Student: One aspartate in a loop of this target stands out, because three different side chains of the starting antibody reach for it. The target is a DUF2187 domain-containing protein from Lapidilactobacillus, and the binder is an antibody Fv, with HC for its heavy chain and LC for its light chain.
Target sequence: MEITAIKIGDQFKCQVKEDMDYHFTGEVEKIYEHAVLLHIIEHDARDNENVYELNNRIVVNCKQLSAIA
Starting design, HC then LC: VH: QVQLVQSGAEVKKPGSSVKVSCKASGGTASIYRVSWVRQAPGQGLEWMGWILAKDGSTNYAQKFQGRVIITADESSNTAYMELNSLKSEDTAVYYCAKQTYAIVEEDGYIQARVLGIWGQGTMVTVSS VL: DIVLTQTPLSLPVSLGDQASISCRSSQSLLDSNGYSRLHWYLQKPGQSPKLLIYKASYRASGVPDRFSGSGSGTDFTLKISRVEAEDLGVYFCSQETEDGIVTFGAGTKLELK

Predicted starting complex, target first:
């Protein structure tokens, strides 16, 4: 996904194994030069502790965002 | 805060096995992702592997593949490392370390997965 | 596997000196967001390692600002502006690949002259 096509409030499906172990859905809270800050709105229960430690927020590179079908 | 408490020191004979435990306690503690790292006397840190406790998946350093078995028991918040076919060069302090996040919020949010919480270490001595 | 080469292996200092420790990676450590996945740990005598610096340049909680990390990609430096007695010990750089393979440098022992 190109950073210029992204708007605050957009929702994306993500799998970012370097920072999270399973798939999650995030909503764009802030847009940076090459990445977005997501609020995690849905996640695998096995990531519960990770999401708690991250306070429901994660920075993801725009190239790792997938549209929700 | 989460703490990791390891089982006590062990003296083993060559050819035997050792199993070290690592129990997480405090806070919202669970053994989520735990690495095992050893340190021979006067030597550096050597990563052995980790376990993702929620699905039992493991990742082992090539050096230890076939000799190390890392397991976890979610119900007791305890991870285990078993090292088989012990030799004198396996004499070391064995650490467990829990993955945590380091987070910066000042200039925008940045997260990193790090080995943030370490157990006290377990001395394993392999001698005749 | 990624090899981390630390220099020097031993760094004798006097209290109050500036200290500088190098870590060089055999491969780039840049993550998907352009930050380097290079971390520094300090192991004080008789203690477990503790996180000092993460992502090359960010201090862990409670770490004094006399510690600074710099570098990107393959070449990294940890600097201590004024060494105190509590800073003595062994410094390790560390990295984790996207697939979860962890390696450590051999360590740099910071010790009194």
């Amino acid at each position: 996904m190109e950073i210029t096509a992204i708007k605050i409030g957009d929702q994306f499906k993500c799998q970012v194994k370097e920072d999270m172990d399973y798939h999650f859905t995030g909503e764009v809270e802030k847009i940076y030069e090459h990445a977005v800050l997501l609020h995690i709105i849905e996640h695998d229960a096995r990531d519960n502790e990770n999401v708690y430690e991250l306070n429901n927020r994660i920075v993801v590179n725009c190239k790792q965002l997938s549209a929700i079908a | 805060q989460v703490q990791l408490v390891q089982s006590g020191a062990e003296v083993k004979k060559p050819g035997s096995s050792v199993k070290v435990s690592c129990k997480a306690s405090g806070g919202t503690a669970s053994i989520y992702r735990v690495s095992w790292v050893r340190q021979a006397p006067g030597q550096g840190l050597e990563w052995m592997g980790w376990i993702l406790a929620k699905d039992g998946s493991t990742n082992y350093a090539q050096k230890f593949q076939g000799r190390v078995i890392i397991t976890a028991d979610e119900s007791s918040n305890t991870a285990y490392m078993e090292l088989n076919s012990l030799k004198s060069e396996d004499t070391a302090v064995y650490y467990c370390a829990k993955q945590t996040y380091a987070i910066v919020e000042e200039d925008g949010y940045i997260q990193a997965r790090v080995l943030g919480i370490w157990g006290q270490g377990t001395m394993v001595t392999v001698s005749s | 596997d990624i090899v981390l080469t630390q220099t020097p292996l031993s760094l004798p200092v006097s209290l109050g000196d500036q200290a500088s420790i190098s870590c060089r990676s055999s491969q780039s450590l840049l993550d998907s967001n352009g930050y380097s996945r290079l971390h520094w740990y300090l192991q004080k005598p008789g203690q477990s390692p503790k996180l000092l610096i993460y992502k090359a340049s960010y201090r862990a909680s409670g770490v004094p600002d006399r510690f600074s990390g710099s570098g990107s990609g393959t070449d990294f430096t940890l600097k201590i502006s004024r060494v105190e007695a509590e800073d003595l010990g062994v410094y390790f750089c560390s990295q984790e690949t996207e697939d979860g393979i962890v390696t450590f440098g051999a360590g740099t022992k910071l010790e009194l002259k």
Which residue is it, and what surrounds it?

Tutor: It is target Asp19, counting positions straight along each chain. HC Tyr101, Gln111 and Arg113, all in CDR-H3, meet it. Nearby lie more target acids, Glu18, Asp21, Glu49 and Glu53, beside a greasier patch of Leu37, Leu54, Ile58 and Val59. CDR-H1 and CDR-H2 sit towards Asp21, Tyr22, Arg46 and Glu49, while CDR-L1 sits by Glu18, Asn61 and Gln64. Every structure and every binding effect we discuss is a computer prediction; none has been measured.

Student: Start with two CDR-H3 positions at once. Does the HC p.Tyr101Phe + HC p.Gln111Trp variant bind the target less well than the parent?

Tutor: Yes, much less well, by prediction, so the parent stays. In the parent, HC Tyr101 hydrogen-bonds to the backbone of target Asp19 and lies against Asn50, Glu53 and Leu54. HC Gln111 hydrogen-bonds to Asp19 and to the backbone of Val59. The model cannot place the variant reliably, so its new contacts can't be read. Losing polar groups at both positions may contribute, but this trial can't divide the blame.

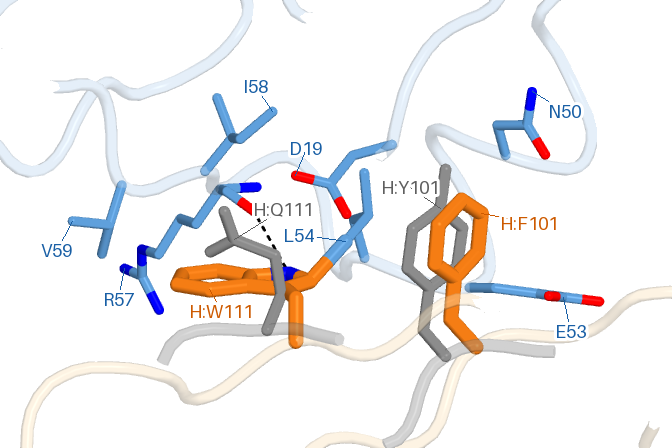
HC p.Tyr101Phe and HC p.Gln111Trp, old side chains gray and new ones orange, with target Asp19, Asn50, Glu53, Leu54, Arg57, Ile58 and Val59 in blue. The close-ups each come from a single predicted structure, whose polar contacts are dashed; a bond that most other predictions lack is treated as absent in the text.

Student: Now a subtle one, late in CDR-H3. Evaluate how HC p.Ile110Leu affects this binder compared with the parent.

Tutor: It is predicted to outperform the parent, and it becomes the new parent. Isoleucine makes only slight contact with target Val59, and so does leucine. The two are equally greasy and equal in size, differing only in shape, and the contacts don't explain the gain.

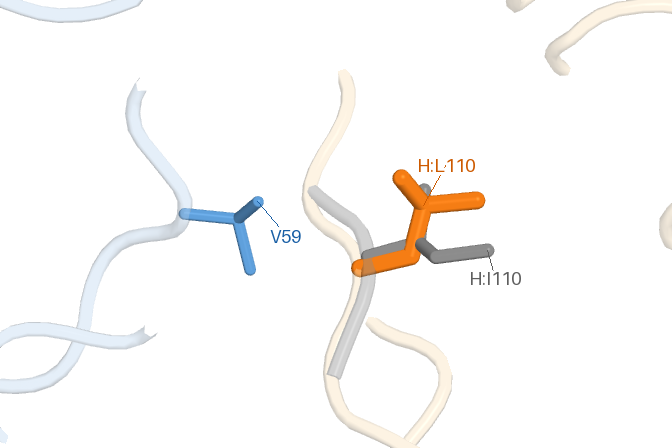
HC p.Ile110Leu beside target Val59.

Student: Next, CDR-H1 and CDR-H3 together. In the computational model, does HC p.Tyr32Leu + HC p.Arg113Ser tighten or loosen the complex with the target?

Tutor: It loosens the modelled complex, and the parent is kept. HC Tyr32 had hydrogen bonds to target Asp21, Asp47 and Asn50 and to the backbone of Arg46; leucine merely rests against Glu49. HC Arg113 had a salt bridge with Asp21, whereas serine hydrogen-bonds to Asp19 and the backbone of Glu18. The salt bridge from HC Lys98 to Glu49 goes too. Losing a positive charge among acids is a likely factor, though the two substitutions can't be separated here.

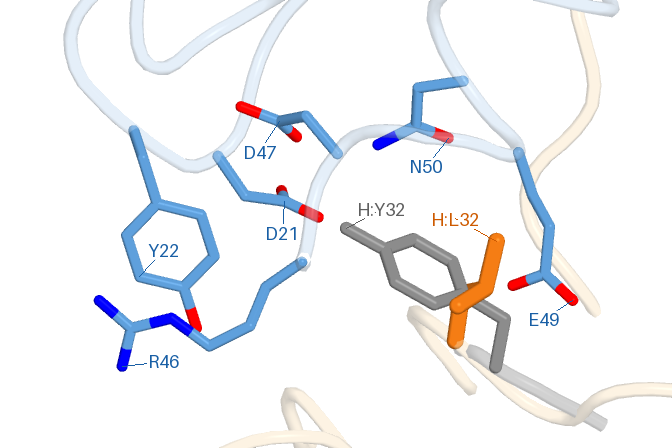
HC p.Tyr32Leu with target Asp21, Tyr22, Arg46, Asp47, Glu49 and Asn50.

Student: Take the CDR-H1 position alone, then. Should I expect HC p.Tyr32Ser to leave binding to the target intact, or change it?

Tutor: Change it, for the better, according to the prediction; serine enters the parent. That is surprising, because all of tyrosine's hydrogen bonds vanish and serine only grazes target Glu49 and Asn50. The contacts don't account for the gain. One tentative inference is that this spot prefers a small side chain to a bulky one.

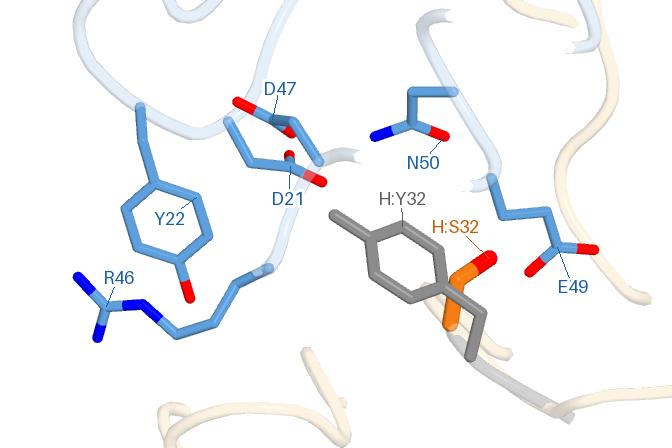
HC p.Tyr32Ser with target Asp21, Tyr22, Arg46, Asp47, Glu49 and Asn50.

Student: Back to the middle of CDR-H3. I'm curious whether HC p.Tyr101Ile leaves the target bound more firmly than the parent does.

Tutor: No, far less firmly, the model predicts, so the parent stands. Isoleucine still lies against target Asn50, Glu53 and Leu54, and the residue's own backbone still hydrogen-bonds to Glu53. What goes is the side chain's contact with Asp19, including the hydrogen bond to its backbone. Presumably a greasy side chain with no ring or hydroxyl can't stand in for tyrosine.

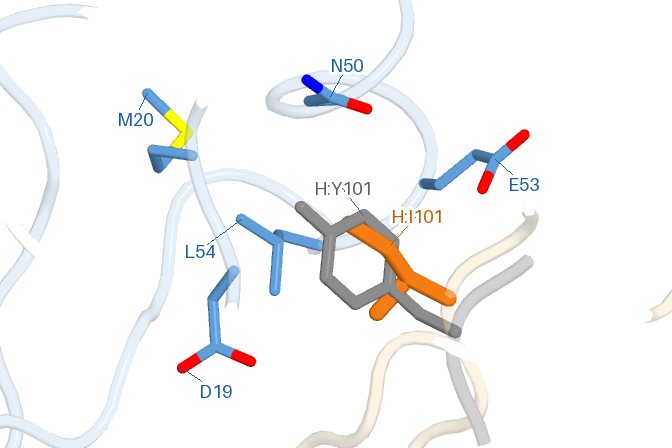
HC p.Tyr101Ile with target Asp19, Met20, Asn50, Glu53 and Leu54.

Student: And if that side chain is cut back almost entirely? Determine whether binding rises after HC p.Tyr101Ala.

Tutor: No, it falls, and the predicted drop is large; the parent is unchanged. Alanine keeps the backbone hydrogen bond to target Glu53 and some contact with Glu53 and Leu54, but loses Asp19 and Asn50. It is probably just too small to fill tyrosine's place.

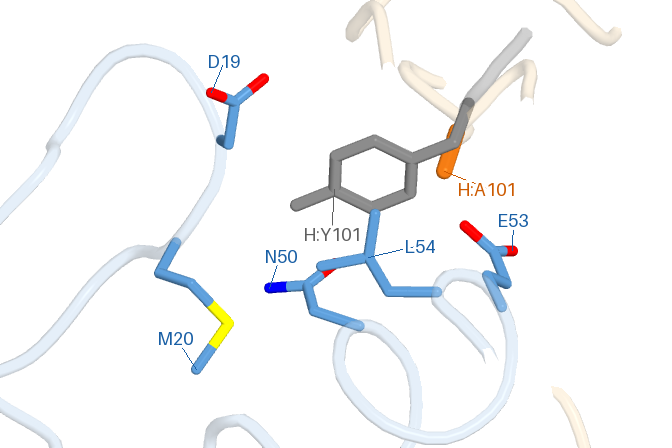
HC p.Tyr101Ala with target Asp19, Met20, Asn50, Glu53 and Leu54.

Student: Suppose tyrosine returns to CDR-H1 while a CDR-H3 alanine grows. Does the HC p.Ser32Tyr + HC p.Ala102Leu variant bind the target less well than the parent?

Tutor: Yes, much less well in the prediction, and the parent is retained. The returning HC Tyr32 lies against target Glu49 and hydrogen-bonds to its backbone, yet HC Lys98 loses its salt bridge with that same glutamate. Position 102 has no steady target contact as alanine or as leucine. Bulk at position 32 may be unwelcome, but the pair doesn't show how much each change costs.

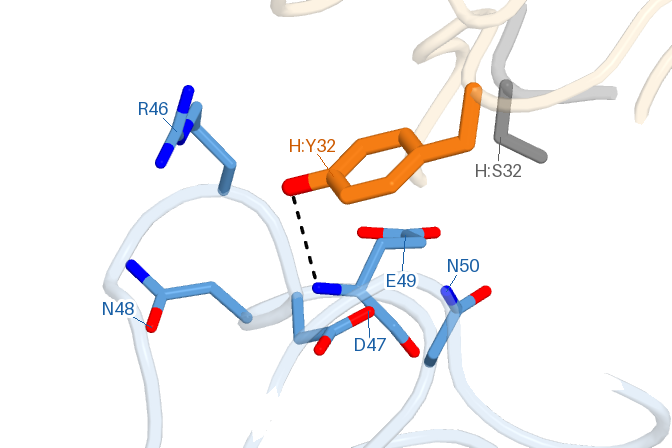
HC p.Ser32Tyr with target Arg46, Asp47, Asn48, Glu49 and Asn50.

Student: Evaluate how HC p.Ser32Tyr + HC p.Tyr101His affects this binder compared with the parent.

Tutor: It is expected to underperform the parent by a wide margin, so nothing carries forward. HC Tyr32 gains a hydrogen bond to target Asn50 and contact with Glu49 and Glu53. HC His101 keeps only Glu53 and Leu54, losing both of tyrosine's hydrogen bonds and its hold on Asp19. Histidine's smaller ring probably replaces tyrosine poorly, though HC Tyr32 could share the blame.

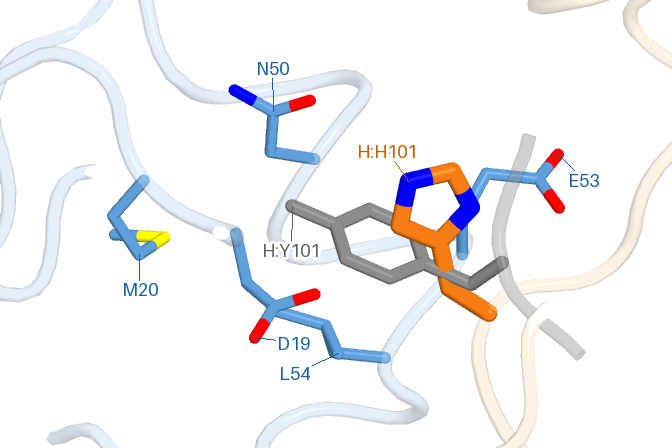
HC p.Tyr101His with target Asp19, Met20, Asn50, Glu53 and Leu54.

Student: Now CDR-H1 with CDR-H2. In the computational model, does HC p.Ser32Tyr + HC p.Leu52Met tighten or loosen the complex with the target?

Tutor: It loosens the modelled complex, and the parent holds. HC Tyr32 touches target Arg46, Glu49 and Asn50, with a hydrogen bond to the backbone of Arg46. HC Met52 lies against Asp21 just as leucine did, both being greasy and similar in size. The hydrogen bond from HC Arg113 to the backbone of Lys17 disappears. Bulk at position 32 is again a suspect, not a proven cause.

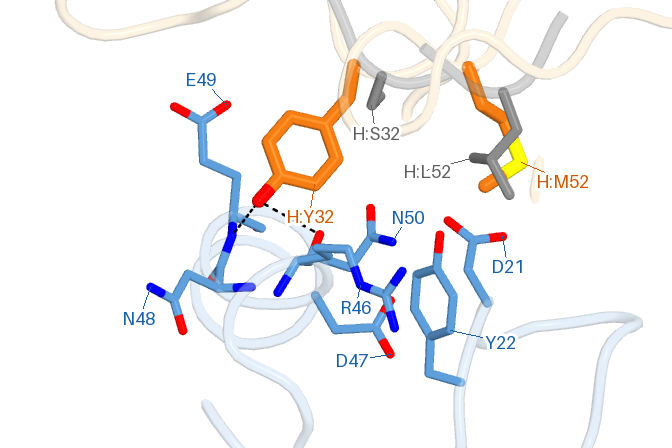
HC p.Ser32Tyr and HC p.Leu52Met with target Asp21, Tyr22, Arg46, Asp47, Asn48, Glu49 and Asn50.

Student: Staying in CDR-H2, should I expect HC p.Asp55Asn to leave binding to the target intact, or change it?

Tutor: Change it, for the worse, by prediction; aspartate stays in the parent. Oddly, asparagine keeps both the hydrogen bond to target Tyr22 and the contact with its side chain. HC Ser32 even gains a hydrogen bond to Glu49, while HC Arg113 loses the one to the backbone of Lys17. The lost negative charge may matter, but the local contacts don't show why.

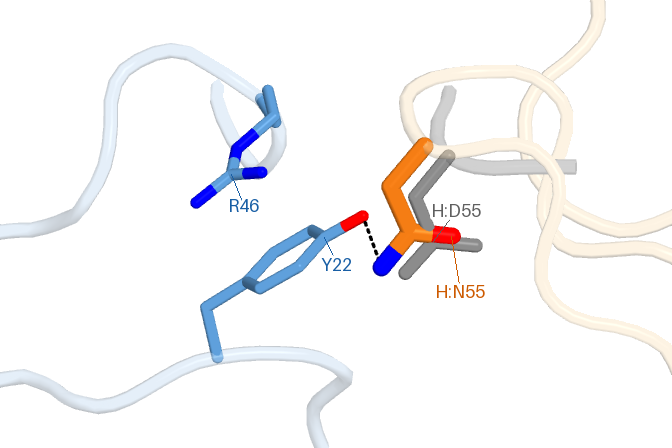
HC p.Asp55Asn with target Tyr22 and Arg46.

Student: At the start of CDR-H1, I'd appreciate your insight: does HC p.Ser30Asn leave the target bound more firmly than the parent does?

Tutor: No, about as firmly, the model suggests, so the parent remains. Serine's hydrogen bond to target Glu49 is lost, and asparagine makes only light contact there. On the other chain, LC Ser32 gains a hydrogen bond to Gln64 and LC Asn33 one to the backbone of Asn61. Those gains may offset the loss.

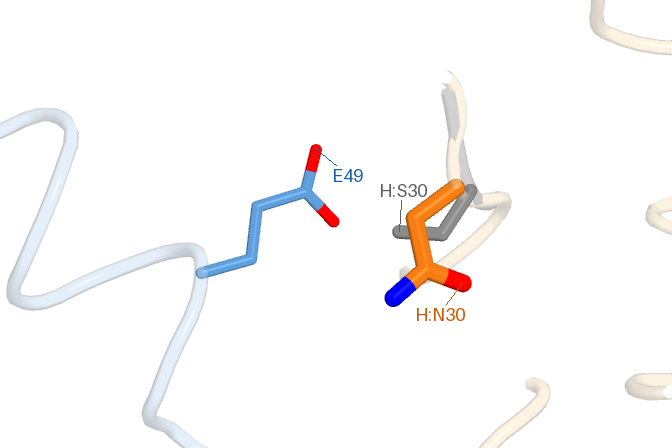
HC p.Ser30Asn with target Glu49.

Student: Now one position from each chain. Determine whether binding rises after HC p.Arg113Tyr + LC p.Asn33Gln.

Tutor: No, it falls a long way in the prediction, and the parent is kept. HC Arg113 had its salt bridge with target Asp21, contact with Glu18 and Asp19, and a hydrogen bond to the backbone of Lys17. LC Asn33, in CDR-L1, had a hydrogen bond to Asn61. The variant can't be placed reliably, so its contacts are unknown. Removing arginine's positive charge from an acidic area is a plausible cause, but the light-chain change is not cleared.

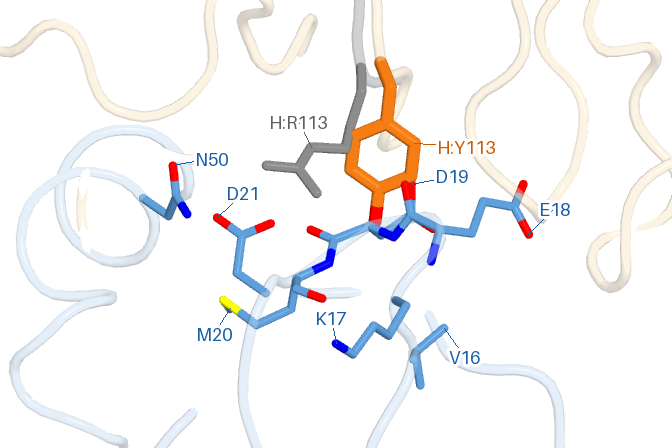
HC p.Arg113Tyr, laid onto the earlier design's pose, with target Val16, Lys17, Glu18, Asp19, Met20, Asp21 and Asn50.

Student: Both chains have a serine at position 32. Does the HC p.Ser32Ala + LC p.Ser32Ile variant bind the target less well than the parent?

Tutor: No, it is predicted to bind better, and both substitutions join the parent. HC Ala32 only brushes target Glu49, much as serine did. LC Ile32, in CDR-L1, keeps contact with Asn61 and adds Gln64, while HC Arg113 loses its hydrogen bond to the backbone of Lys17. The larger, greasier light-chain residue probably covers more surface, but the gain belongs to the pair.

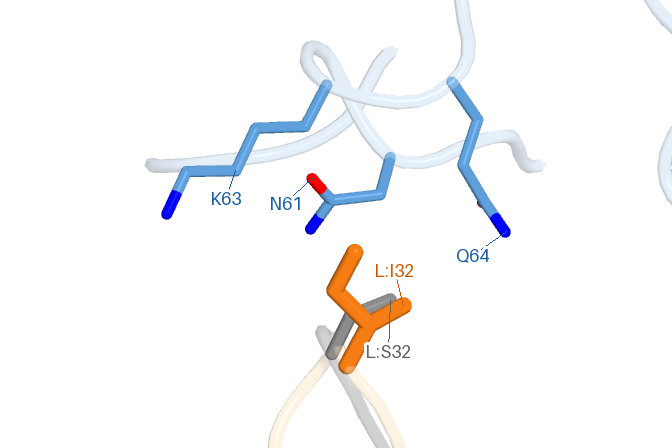
LC p.Ser32Ile with target Asn61, Lys63 and Gln64.

Student: Evaluate how HC p.Asp55Gln + HC p.Arg113Asn affects this binder compared with the parent.

Tutor: It is predicted to underperform the parent badly, so neither change is kept. HC Gln55 still hydrogen-bonds to target Tyr22 and rests against it. HC Asn113 trades the salt bridge with Asp21 for a hydrogen bond to the backbone of Glu18. HC Lys98 gains a salt bridge with Glu53, yet the backbone of HC Tyr101 lets go of that residue. The missing positive charge at 113 is the likelier culprit, though not an isolated one.

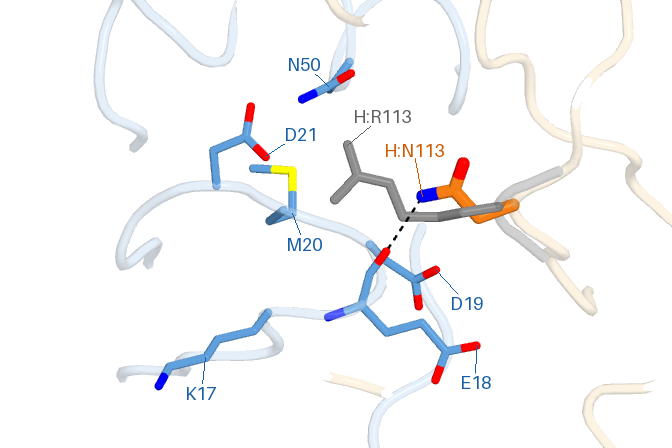
HC p.Arg113Asn with target Lys17, Glu18, Asp19, Met20, Asp21 and Asn50.

Student: LC Asp31 in CDR-L1 sits near target Glu18, acid beside acid. In the computational model, does LC p.Asp31Glu tighten or loosen the complex with the target?

Tutor: It loosens the modelled complex, and aspartate stays. Glutamate has no steady target contact, so the like charges are no longer close, but neighbours suffer. LC Arg37 loses its salt bridge with Glu18, LC Asn33 its hydrogen bond to Asn61, and LC Ile32 its contact with Gln64. Perhaps the longer side chain disturbs the loop.

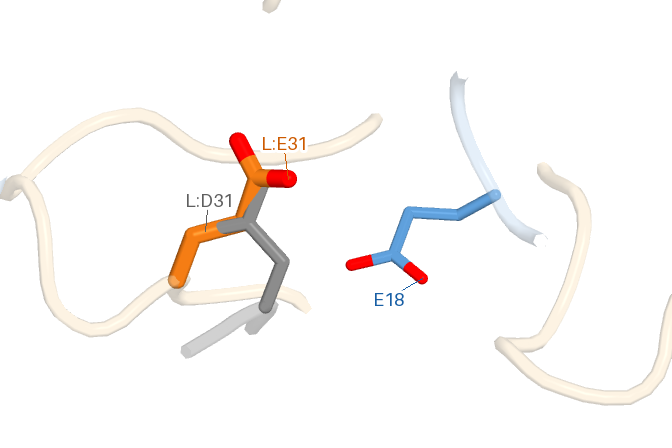
LC p.Asp31Glu with target Glu18.

Student: Return to the CDR-H3 tyrosine, this time removing only its hydroxyl. Should I expect HC p.Tyr101Phe to leave binding to the target intact, or change it?

Tutor: Change it, for the worse, by prediction, so tyrosine remains. Phenylalanine still lies against target Asp19, Asn50, Glu53 and Leu54, and the backbone hydrogen bond to Glu53 survives. The side chain's hydrogen bond to the backbone of Asp19 does not. The ring alone therefore seems not to be enough; the hydroxyl probably matters too.

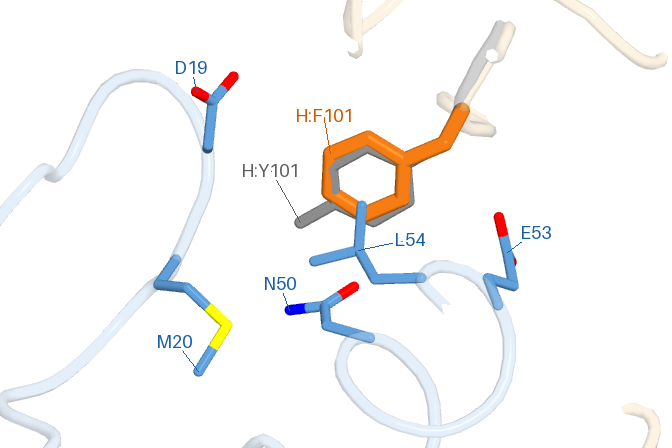
HC p.Tyr101Phe with target Asp19, Met20, Asn50, Glu53 and Leu54.

Student: So which design comes out on top?

Tutor: The parent as it now stands, carrying HC p.Tyr32Ala, HC p.Ile110Leu and LC p.Ser32Ile relative to the start. It is predicted to bind far better than the starting design.
Best design, HC then LC: VH: QVQLVQSGAEVKKPGSSVKVSCKASGGTASIARVSWVRQAPGQGLEWMGWILAKDGSTNYAQKFQGRVIITADESSNTAYMELNSLKSEDTAVYYCAKQTYAIVEEDGYLQARVLGIWGQGTMVTVSS VL: DIVLTQTPLSLPVSLGDQASISCRSSQSLLDINGYSRLHWYLQKPGQSPKLLIYKASYRASGVPDRFSGSGSGTDFTLKISRVEAEDLGVYFCSQETEDGIVTFGAGTKLELK

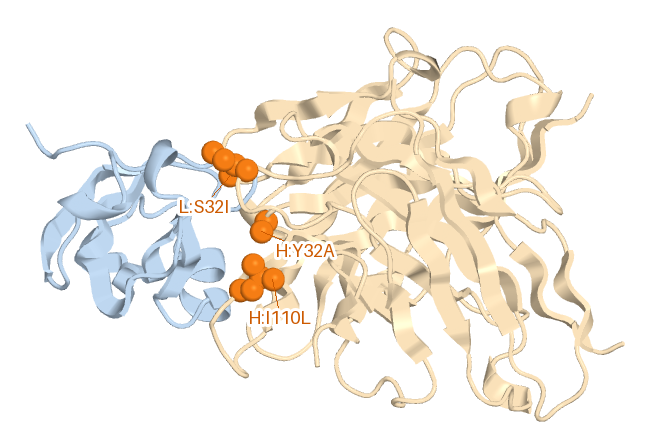
The whole final complex, target pale blue and binder pale orange, with side chains that differ from the start as orange spheres.

Student: What, then, does this target want from a binder?

Tutor: The predictions favor a tyrosine at HC 101, offering both a ring and a hydroxyl to target Asp19, Asn50, Glu53 and Leu54. Phenylalanine, isoleucine and alanine each do worse there alone, and histidine does worse alongside another change. They also favor arginine at HC 113, facing Glu18, Asp19 and Asp21. Serine, tyrosine and asparagine all accompany losses, though never as the only substitution.

At HC 32, a small residue looks best. Serine beats tyrosine on its own, and alanine arrives in a winning pair, so adding hydrogen bonds there is no safe route to improvement. At LC 32, a greasy isoleucine over Asn61 and Gln64 looks promising, with its share of that pair's gain unsettled. Leucine is favored at HC 110, for reasons the contacts don't reveal.

Aspartate is worth keeping at HC 55 by Tyr22 and at LC 31 near Glu18, since even close relatives are predicted to do worse. HC 30 tolerates serine or asparagine. HC Gln111, HC Lys98 and HC Tyr109 also make substantial contacts, but no trial isolates their value. Above all, avoid stripping positive charge from the acidic side or trimming the central tyrosine, and don't judge a substitution by its contact list alone.